The target was a YdhG-like domain-containing protein from Streptococcus, of which the sequence used here may represent a single domain.

Target sequence: MKENKNAVTAYIAARPESHQQQLESLRNLIVSQLPDSVIEGMAWSMPSYWEKTYLIHFQDYSNHMNLYIGPEAVDHFSTIYANLRFSKRGIKLTYEESLPQEEIKAMLKWLYDTYAQ

The starting design was a helical minibinder of 94 residues.

Starting sequence: QTEEEEEQERKERTMSEMAEELEEEMEEAGGDSMEALEQLLRQILEAAEIAEEYLEEIRENDDEGSEEYRQQRLIYLFWARAAQAILNLLNASQ

A model of the two together, with the target as the first chain:
């Protein structure tokens, strides 16, 4: 995957205005928690983060966003964070609620330790 | 007519972008060994399944007529066809 921070900025800017603040907050959280060696760009038509393999993606939908952490991470964290809305491959995050910051930080660390080291 | 030409151009841009993504996935998988092809297949299947989830979300909102639905359908079909082609290669190399 190629580094392309401008494409992620453009992706968020193209979303409905009411979604943009939370998408940018999620982006900033991911960037701040992952080492500088992690590549940010676009893959599979979504903002994506890569070192050795894909670590995490996020995608905007009509009424929510999905944070894609992969099925192994879902299996691990769904038994720990009962308050989150897990799907097969990620977490559904509403625009009406605050981001679950501590939970996302834990997932980012786990993803990096598991796949990028 | 003009509308059809614009739709065709959007499809061609989408397919070109998807072909570039597939080329990058192939480079990241490394080599043409059975193990590299199996890893590539896993990544492509993941991309296809995410695209399929997106299509289902749009259908649940009764928005199948949208440009976004048409775009995601092309993306899904591209990944699904790529996955089948790799699977055929794996089966033929045995």
């Amino acid at each position: 995957m190629k580094e392309n921070k401008n494409a992620v900025t453009a992706y968020i800017a193209a979303r409905p205005e009411s979604h943009q603040q939370q998408l940018e907050s999620l982006r900033n959280l991911i960037v701040s928690q992952l080492p500088d060696s992690v590549i940010e760009g676009m893959a599979w038509s979504m903002p994506s983060y890569w070192e050795k393999t894909y670590l995490i993606h996020f995608q905007d939908y009509s009424n929510h966003m999905n944070l894609y952490i992969g099925p192994e991470a879902v299996d691990h964290f769904s038994t720990i964070y009962a308050n989150l809305r897990f799907s097969k491959r990620g977490i559904k995050l509403t625009y009406e609620e605050s981001l679950p910051q501590e939970e996302i930080k834990a997932m980012l660390k786990w993803l990096y330790d598991t796949y990028a080291q | 007519q003009t509308e059809e030409e614009e739709e065709q151009e959007r499809k061609e841009r989408t397919m070109s972008e998807m072909a570039e993504e597939l080329e990058e996935e192939m480079e990241e998988a490394g080599g043409d060994s059975m193990e590299a092809l199996e890893q590539l297949l896993r990544q492509i299947l993941e991309a296809a399944e995410i695209a399929e989830e997106y299509l289902e979300e749009i259908r649940e909102n009764d928005d199948e007529g949208s440009e976004e639905y048409r775009q995601q359908r092309l993306i899904y079909l591209f990944w699904a066809r790529a996955a089948q082609a790799i699977l055929n290669l794996l089966n033929a190399s045995q």

The site on the target combined strand residues, including Met46, Trp50, Gln59 and Tyr68, with loop residues such as Trp44, Tyr54, Tyr61, Lys88 and Arg89. No binding was measured, and every structure and effect described here is a prediction. Each trial altered the working design, meaning the best design found up to that point.

## Trial 1: Tyr54Arg

Tyr54Arg, in the binder's second helix, was predicted to enhance affinity. Arginine preserved the tyrosine's packing against the target's Gln59 and Tyr61 and added a hydrogen bond to the backbone of Asp60. Elsewhere, the binder's Trp79 came to rest on the target's Trp44. These gains may have outweighed the like charge of the target's nearby Arg15. The substitution was carried forward.

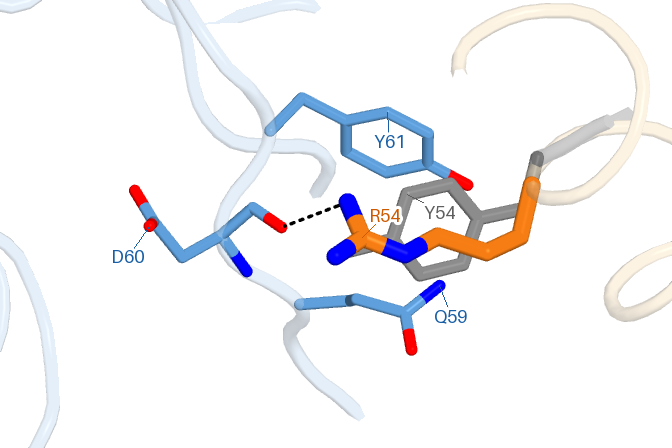
Tyr54Arg beside the target's Gln59, Asp60 and Tyr61, with the old side chain in gray, the new in orange and target residues in blue. Each close-up shows one of several predicted models, with close polar atoms joined by dashes; a bond that most other predictions lack is treated as absent in the text.

## Trial 2: Trp79Phe

Trp79Phe yielded a binder predicted to grip the target far less firmly than the working design. This third-helix tryptophan had lain against the target's Trp44, and with phenylalanine the binder could not be placed reliably. The smaller ring probably offered too little surface.

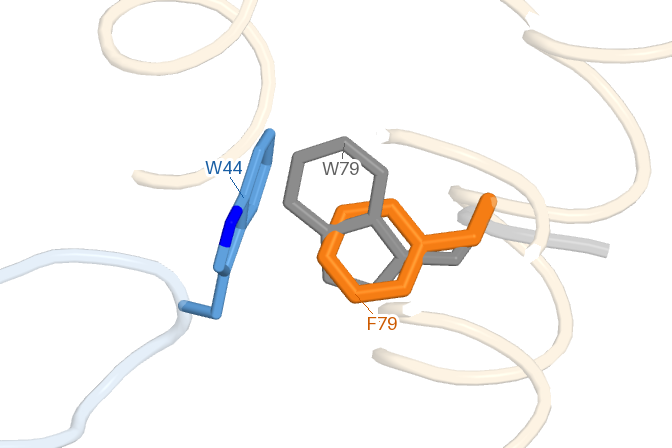
Trp79Phe near the target's Trp44.

## Trial 3: Glu49Leu

The Glu49Leu variant was expected to bind about as well as the working design, and was not adopted. Leucine at this second-helix position still touched the target's Arg89 but gave up salt bridges to Lys88 and Arg89. Those ion pairs apparently added little, or nonpolar contact made up for them.

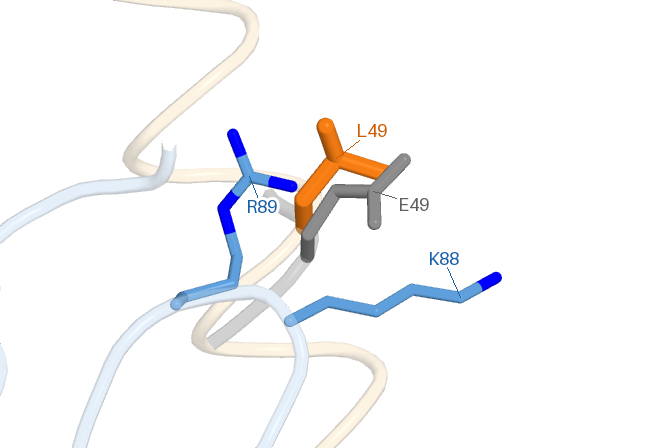
Glu49Leu with the target's Lys88 and Arg89.

## Trial 4: Gln43Gly

Gln43Gly weakened predicted affinity. The second-helix glutamine had hydrogen-bonded to the target's Thr53 and leaned on its Tyr54, whereas glycine only grazed the target's Trp44. Both the missing side chain and glycine's poor helix-forming tendency could have contributed.

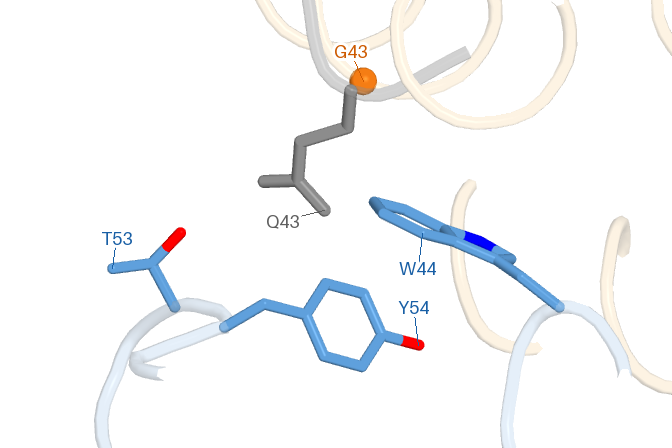
Gln43Gly among the target's Trp44, Thr53 and Tyr54.

## Trial 5: Ile44Ala

The Ile44Ala mutant was predicted to bind more avidly, and became the working design. Neither residue at this second-helix position touched the target consistently, so the contacts did not explain the gain. Alanine favors helices, which makes an effect on the binder's own fold conceivable.

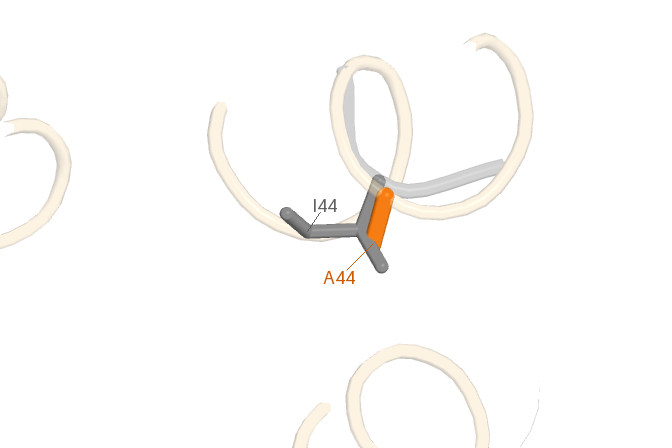
Ile44Ala, with no target residue close enough to be drawn.

## Trial 6: Glu25Val

Glu25Val was computed to be strongly affinity-reducing. From the first helix, glutamate had hydrogen-bonded to the target's Trp44 and Tyr54 and packed against the latter. Valine, short and unable to accept such bonds through its side chain, scarcely reached Tyr54. The binder's Gln43 also lost contact with Trp44.

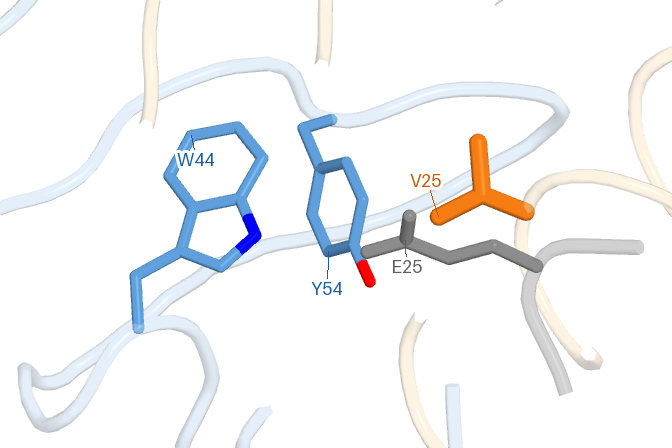
Glu25Val facing the target's Trp44 and Tyr54.

## Trial 7: Ile50Thr

Ile50Thr gave a binder with a much looser predicted hold on the target. The isoleucine, in the second helix, had nestled against the target's Trp44, Met46 and Tyr68, and no dependable binding position emerged without it. Threonine is similarly branched but smaller and polar, probably a poor match for this hydrophobic patch.

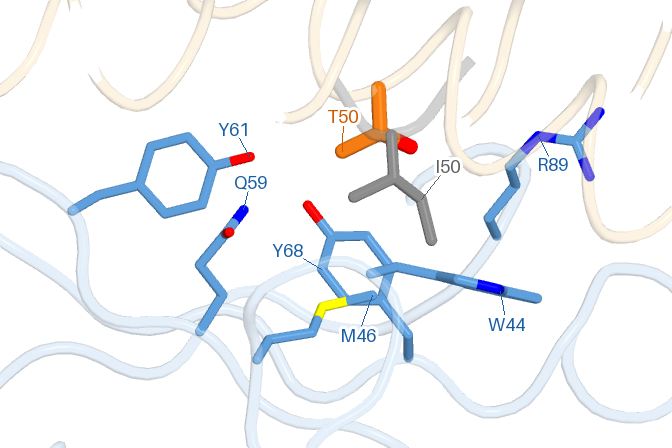
Ile50Thr laid onto the earlier design's pose, near the target's Trp44, Met46 and Tyr68.

## Trial 8: Glu24Met

The Glu24Met variant was predicted to bind roughly as well as the working design, which stayed unchanged. Methionine kept this first-helix position in contact with the target's Lys2 but could not form the glutamate's salt bridge, suggesting that the charge pair was dispensable.

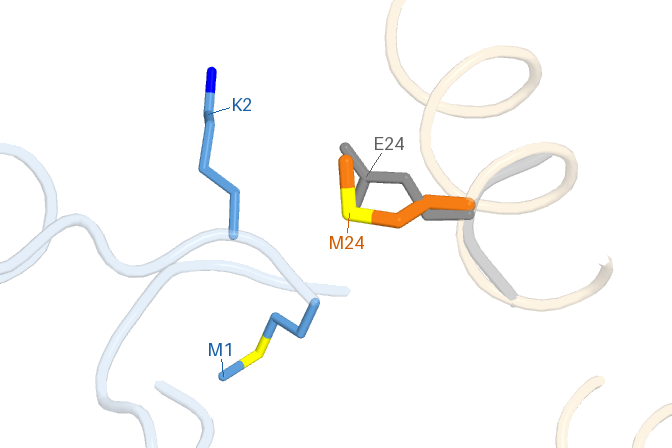
Glu24Met beside the target's Met1 and Lys2.

## Trial 9: Glu53Pro

Glu53Pro sharply lowered modelled affinity. Glutamate had formed hydrogen bonds with the target's Tyr61, Asn66 and Tyr68, while the proline variant had no well-defined placement. Proline both removed those bonding groups and was likely to distort the second helix, and the two effects could not be separated.

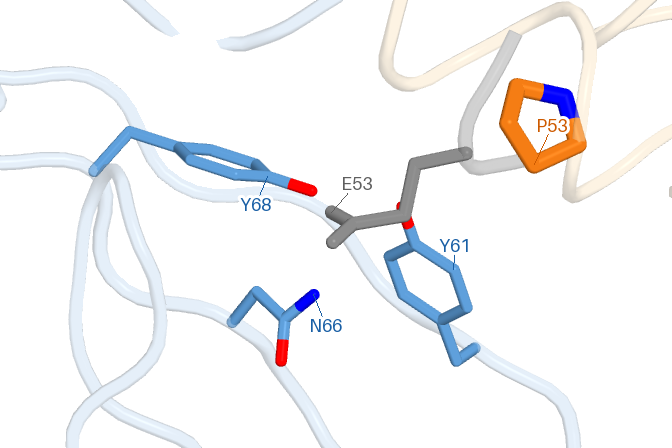
Glu53Pro laid onto the earlier design's pose, with the target's Tyr61, Asn66 and Tyr68.

## Trial 10: Glu46Lys

The Glu46Lys mutant was expected to bind far less avidly. This second-helix glutamate had packed against the target's Trp44 and Arg89 and formed a salt bridge with the arginine. With lysine, the complex could not be modelled with confidence, plausibly because attraction had turned to repulsion beside the target's Lys88 and Arg89.

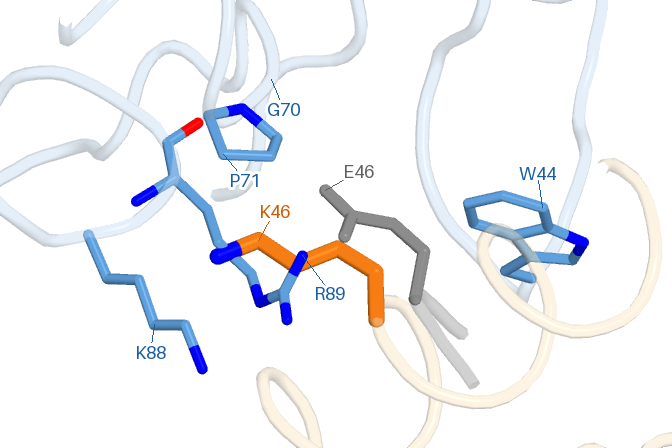
Glu46Lys laid onto the earlier design's pose, near the target's Trp44, Lys88 and Arg89.

## Trial 11: Ile50Arg

Ile50Arg was predicted to reduce affinity severely. Isoleucine's contacts with the target's Trp44, Met46 and Tyr68 gave way to an uncertain binding arrangement. Since a small polar residue and a long charged one had both fared badly, the position appeared to need a compact hydrophobic side chain.

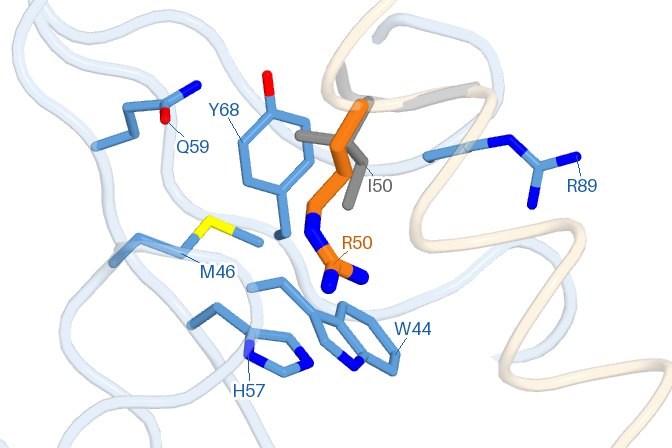
Ile50Arg laid onto the earlier design's pose, among the target's Trp44, Met46, Tyr68 and Arg89.

## Trial 12: Ala47Glu

Ala47Glu produced a binder expected to hold the target much less firmly. The alanine's methyl group, on the second helix, had sat directly against the target's Trp44, and the variant found no convincing position. There was probably no room for a larger, charged side chain.

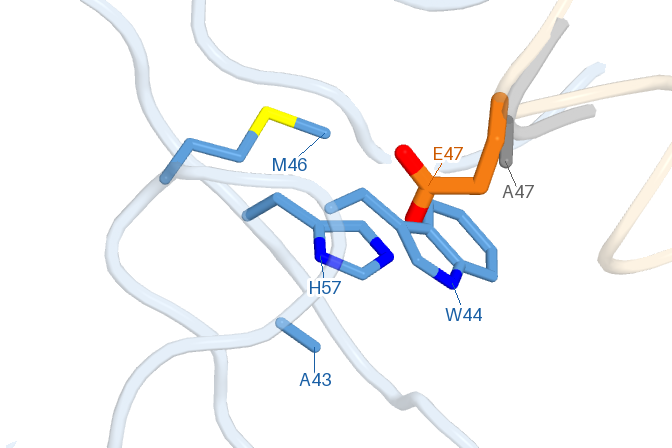
Ala47Glu laid onto the earlier design's pose, beside the target's Ala43, Trp44, Met46 and His57.

## Trial 13: Glu28Met

The Glu28Met variant was predicted to bind less avidly. The first-helix glutamate had touched the target's Trp50 and hydrogen-bonded to the backbone of Met1. Methionine packed against both but lacked that bond. The binder's Glu57 also lost its bond to the target's Ser62 backbone. New contacts, from the binder's Gln39 to the target's Lys52 backbone and from its Arg54 to the target's Gln59, apparently did not compensate.

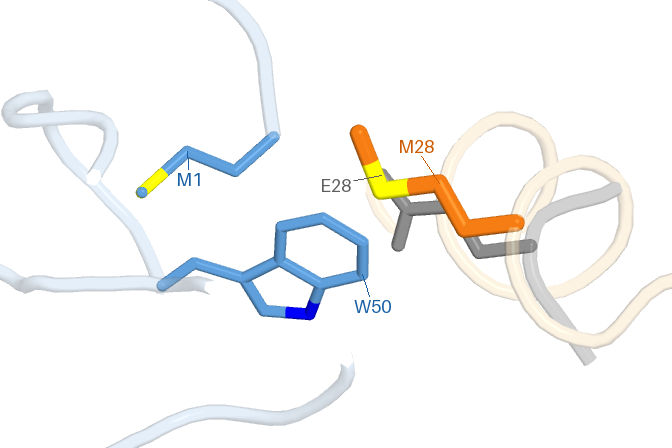
Glu28Met with the target's Met1 and Trp50.

## Trial 14: Arg54Phe

Arg54Phe left predicted affinity essentially as it was, and arginine was retained. By this stage the arginine packed only against the target's Tyr61, while phenylalanine reached Gln59 as well. The binder's Glu57 gained a hydrogen bond to the target's His64, but it and the binder's Asn61 lost bonds to the target's Ser62. Positive charge thus seemed unnecessary here, and the earlier advantage over tyrosine remained only partly explained.

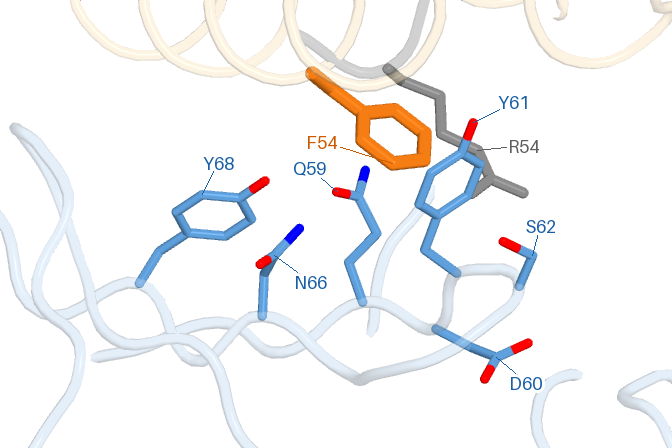
Arg54Phe near the target's Gln59, Asp60, Tyr61 and Ser62.

## Trial 15: Glu24Phe/Gln72Tyr

The Glu24Phe/Gln72Tyr mutant was expected to bind more avidly, and both substitutions were carried forward. Position 24 exchanged its salt bridge with the target's Lys2 for packing against Met1 and Trp50. In the third helix, Gln72 had only brushed the target's Gln59, whereas tyrosine settled against Ser45. The binder's Glu21 gained packing on the target's Trp44, and its Glu28 lost the bond to Met1. The aromatic rings plausibly enlarged the contact surface, but neither was tested alone, so neither could be given the credit.

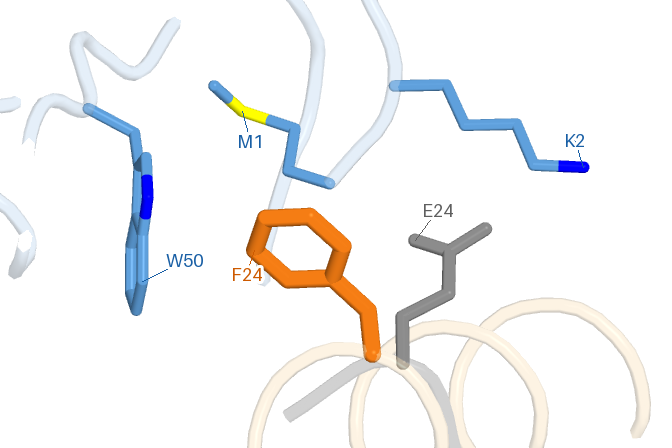
Glu24Phe with the target's Met1, Lys2 and Trp50.

## Trial 16: Met18Val

Met18Val was predicted to be markedly affinity-reducing. Methionine had extended from the first helix to the target's Trp44, which the shorter valine apparently could not reach. The binder shifted, and its Glu21 and Glu25 lost their hydrogen bonds to Trp44. New contacts with the target's Lys2, Ser87 and Lys88 did not appear to make up the loss.

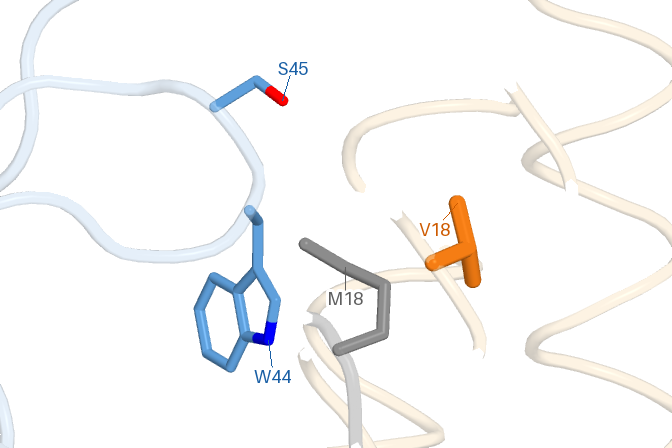
Met18Val near the target's Trp44 and Ser45.

## Trial 17: Gln43Gly

Gln43Gly, applied to the current working design, yielded a far weaker predicted grip. Glutamine's bond to the target's Thr53 and its packing on Trp44 and Tyr54 dwindled to a faint touch on Trp44. The binder moved and made some new contacts, but its Met18 and Glu25 lost their interactions with Trp44, and Phe24 left the target's Trp50 for Lys2. The penalty exceeded that in trial 4, suggesting that glutamine helped hold the wider interface in register.

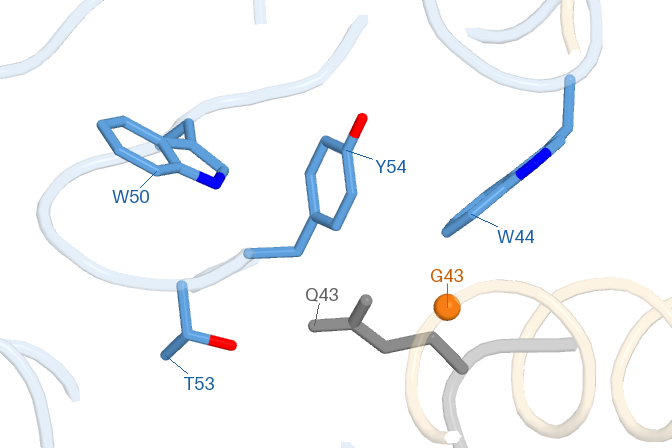
Gln43Gly with the target's Trp44, Trp50, Thr53 and Tyr54.

## Trial 18: Glu28Asp

The Glu28Asp variant was expected to bind much less avidly. Aspartate kept the charge but, being one methylene shorter, lost the glutamate's contact with the target's Trp50 and only skimmed Met1. The binder's Phe24 again moved from Trp50 to Lys2, while its Met18 and Glu21 ceased packing against the target's Trp44. Together with the methionine result, this suggested that both length and a polar tip mattered.

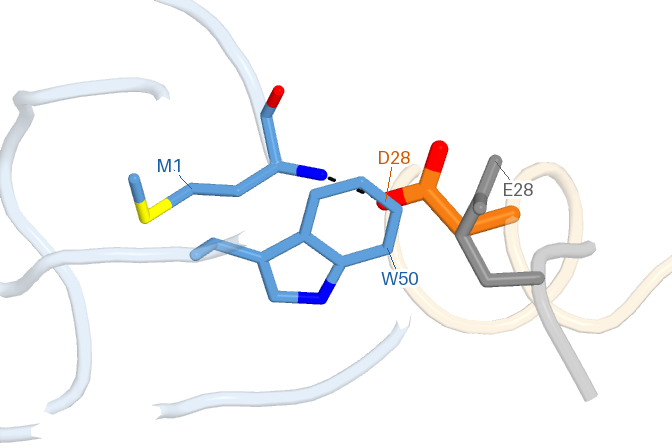
Glu28Asp beside the target's Met1 and Trp50.

## Trial 19: Gln43Gly/Trp79Phe

Gln43Gly/Trp79Phe greatly weakened predicted affinity. Both original residues had touched the target's Trp44, with glutamine also engaging Thr53 and Tyr54, and the double variant could not be positioned with any certainty. Each substitution had been unfavorable alone, and there was no sign that either offset the other.

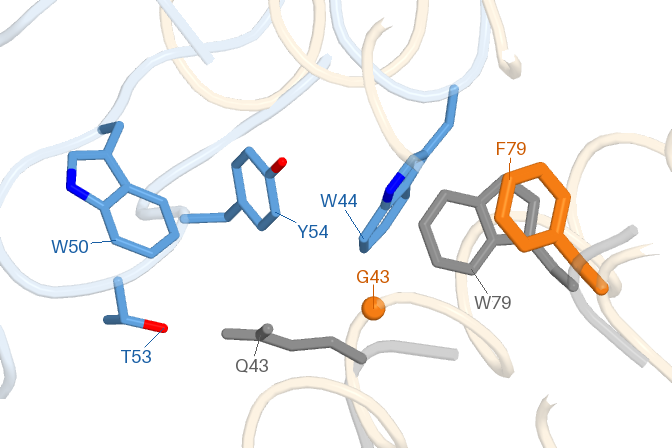
Gln43Gly/Trp79Phe laid onto the earlier design's pose, with the target's Trp44, Trp50, Thr53 and Tyr54.

## The final design and the target's preferences

The best design was that of trial 15, carrying Glu24Phe/Ile44Ala/Tyr54Arg/Gln72Tyr. It was predicted to bind far better than the starting design, with a confidently modelled interface.

Final sequence: QTEEEEEQERKERTMSEMAEELEFEMEEAGGDSMEALEQLLRQALEAAEIAEERLEEIRENDDEGSEEYRQYRLIYLFWARAAQAILNLLNASQ

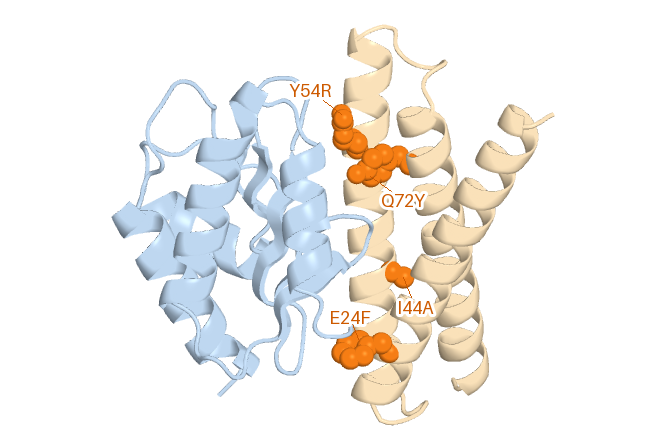
The final complex, with the target in pale blue, the binder in pale orange and side chains that differ from the start as orange spheres.

Above all, the predictions favored enclosing the target's Trp44 with all three helices. On the binder, this meant a long nonpolar Met18, a small Ala47, a large aromatic Trp79 and a hydrophobic Ile50 that also met the target's Met46 and Tyr68. Around this core they favored polar side chains with sufficient reach: Glu25 for the target's Trp44 and Tyr54, Gln43 for Thr53, Glu46 for Arg89 and Glu28 for Trp50. The binder's Glu53, bonded to the target's Tyr68, was challenged only with proline.

The periphery was more permissive. Binder position 49 tolerated leucine, position 54 accepted arginine or phenylalanine, and aromatic rings at 24 and 72 were favored as a pair. Alanine was preferred to isoleucine at binder position 44, away from the target. The changes to avoid, by these predictions, were shortening the side chains that reached the target's Trp44 or Trp50, introducing polarity at binder position 50 or charged bulk at 47, reversing the charge at 46, and placing glycine or proline on the binding face of the second helix.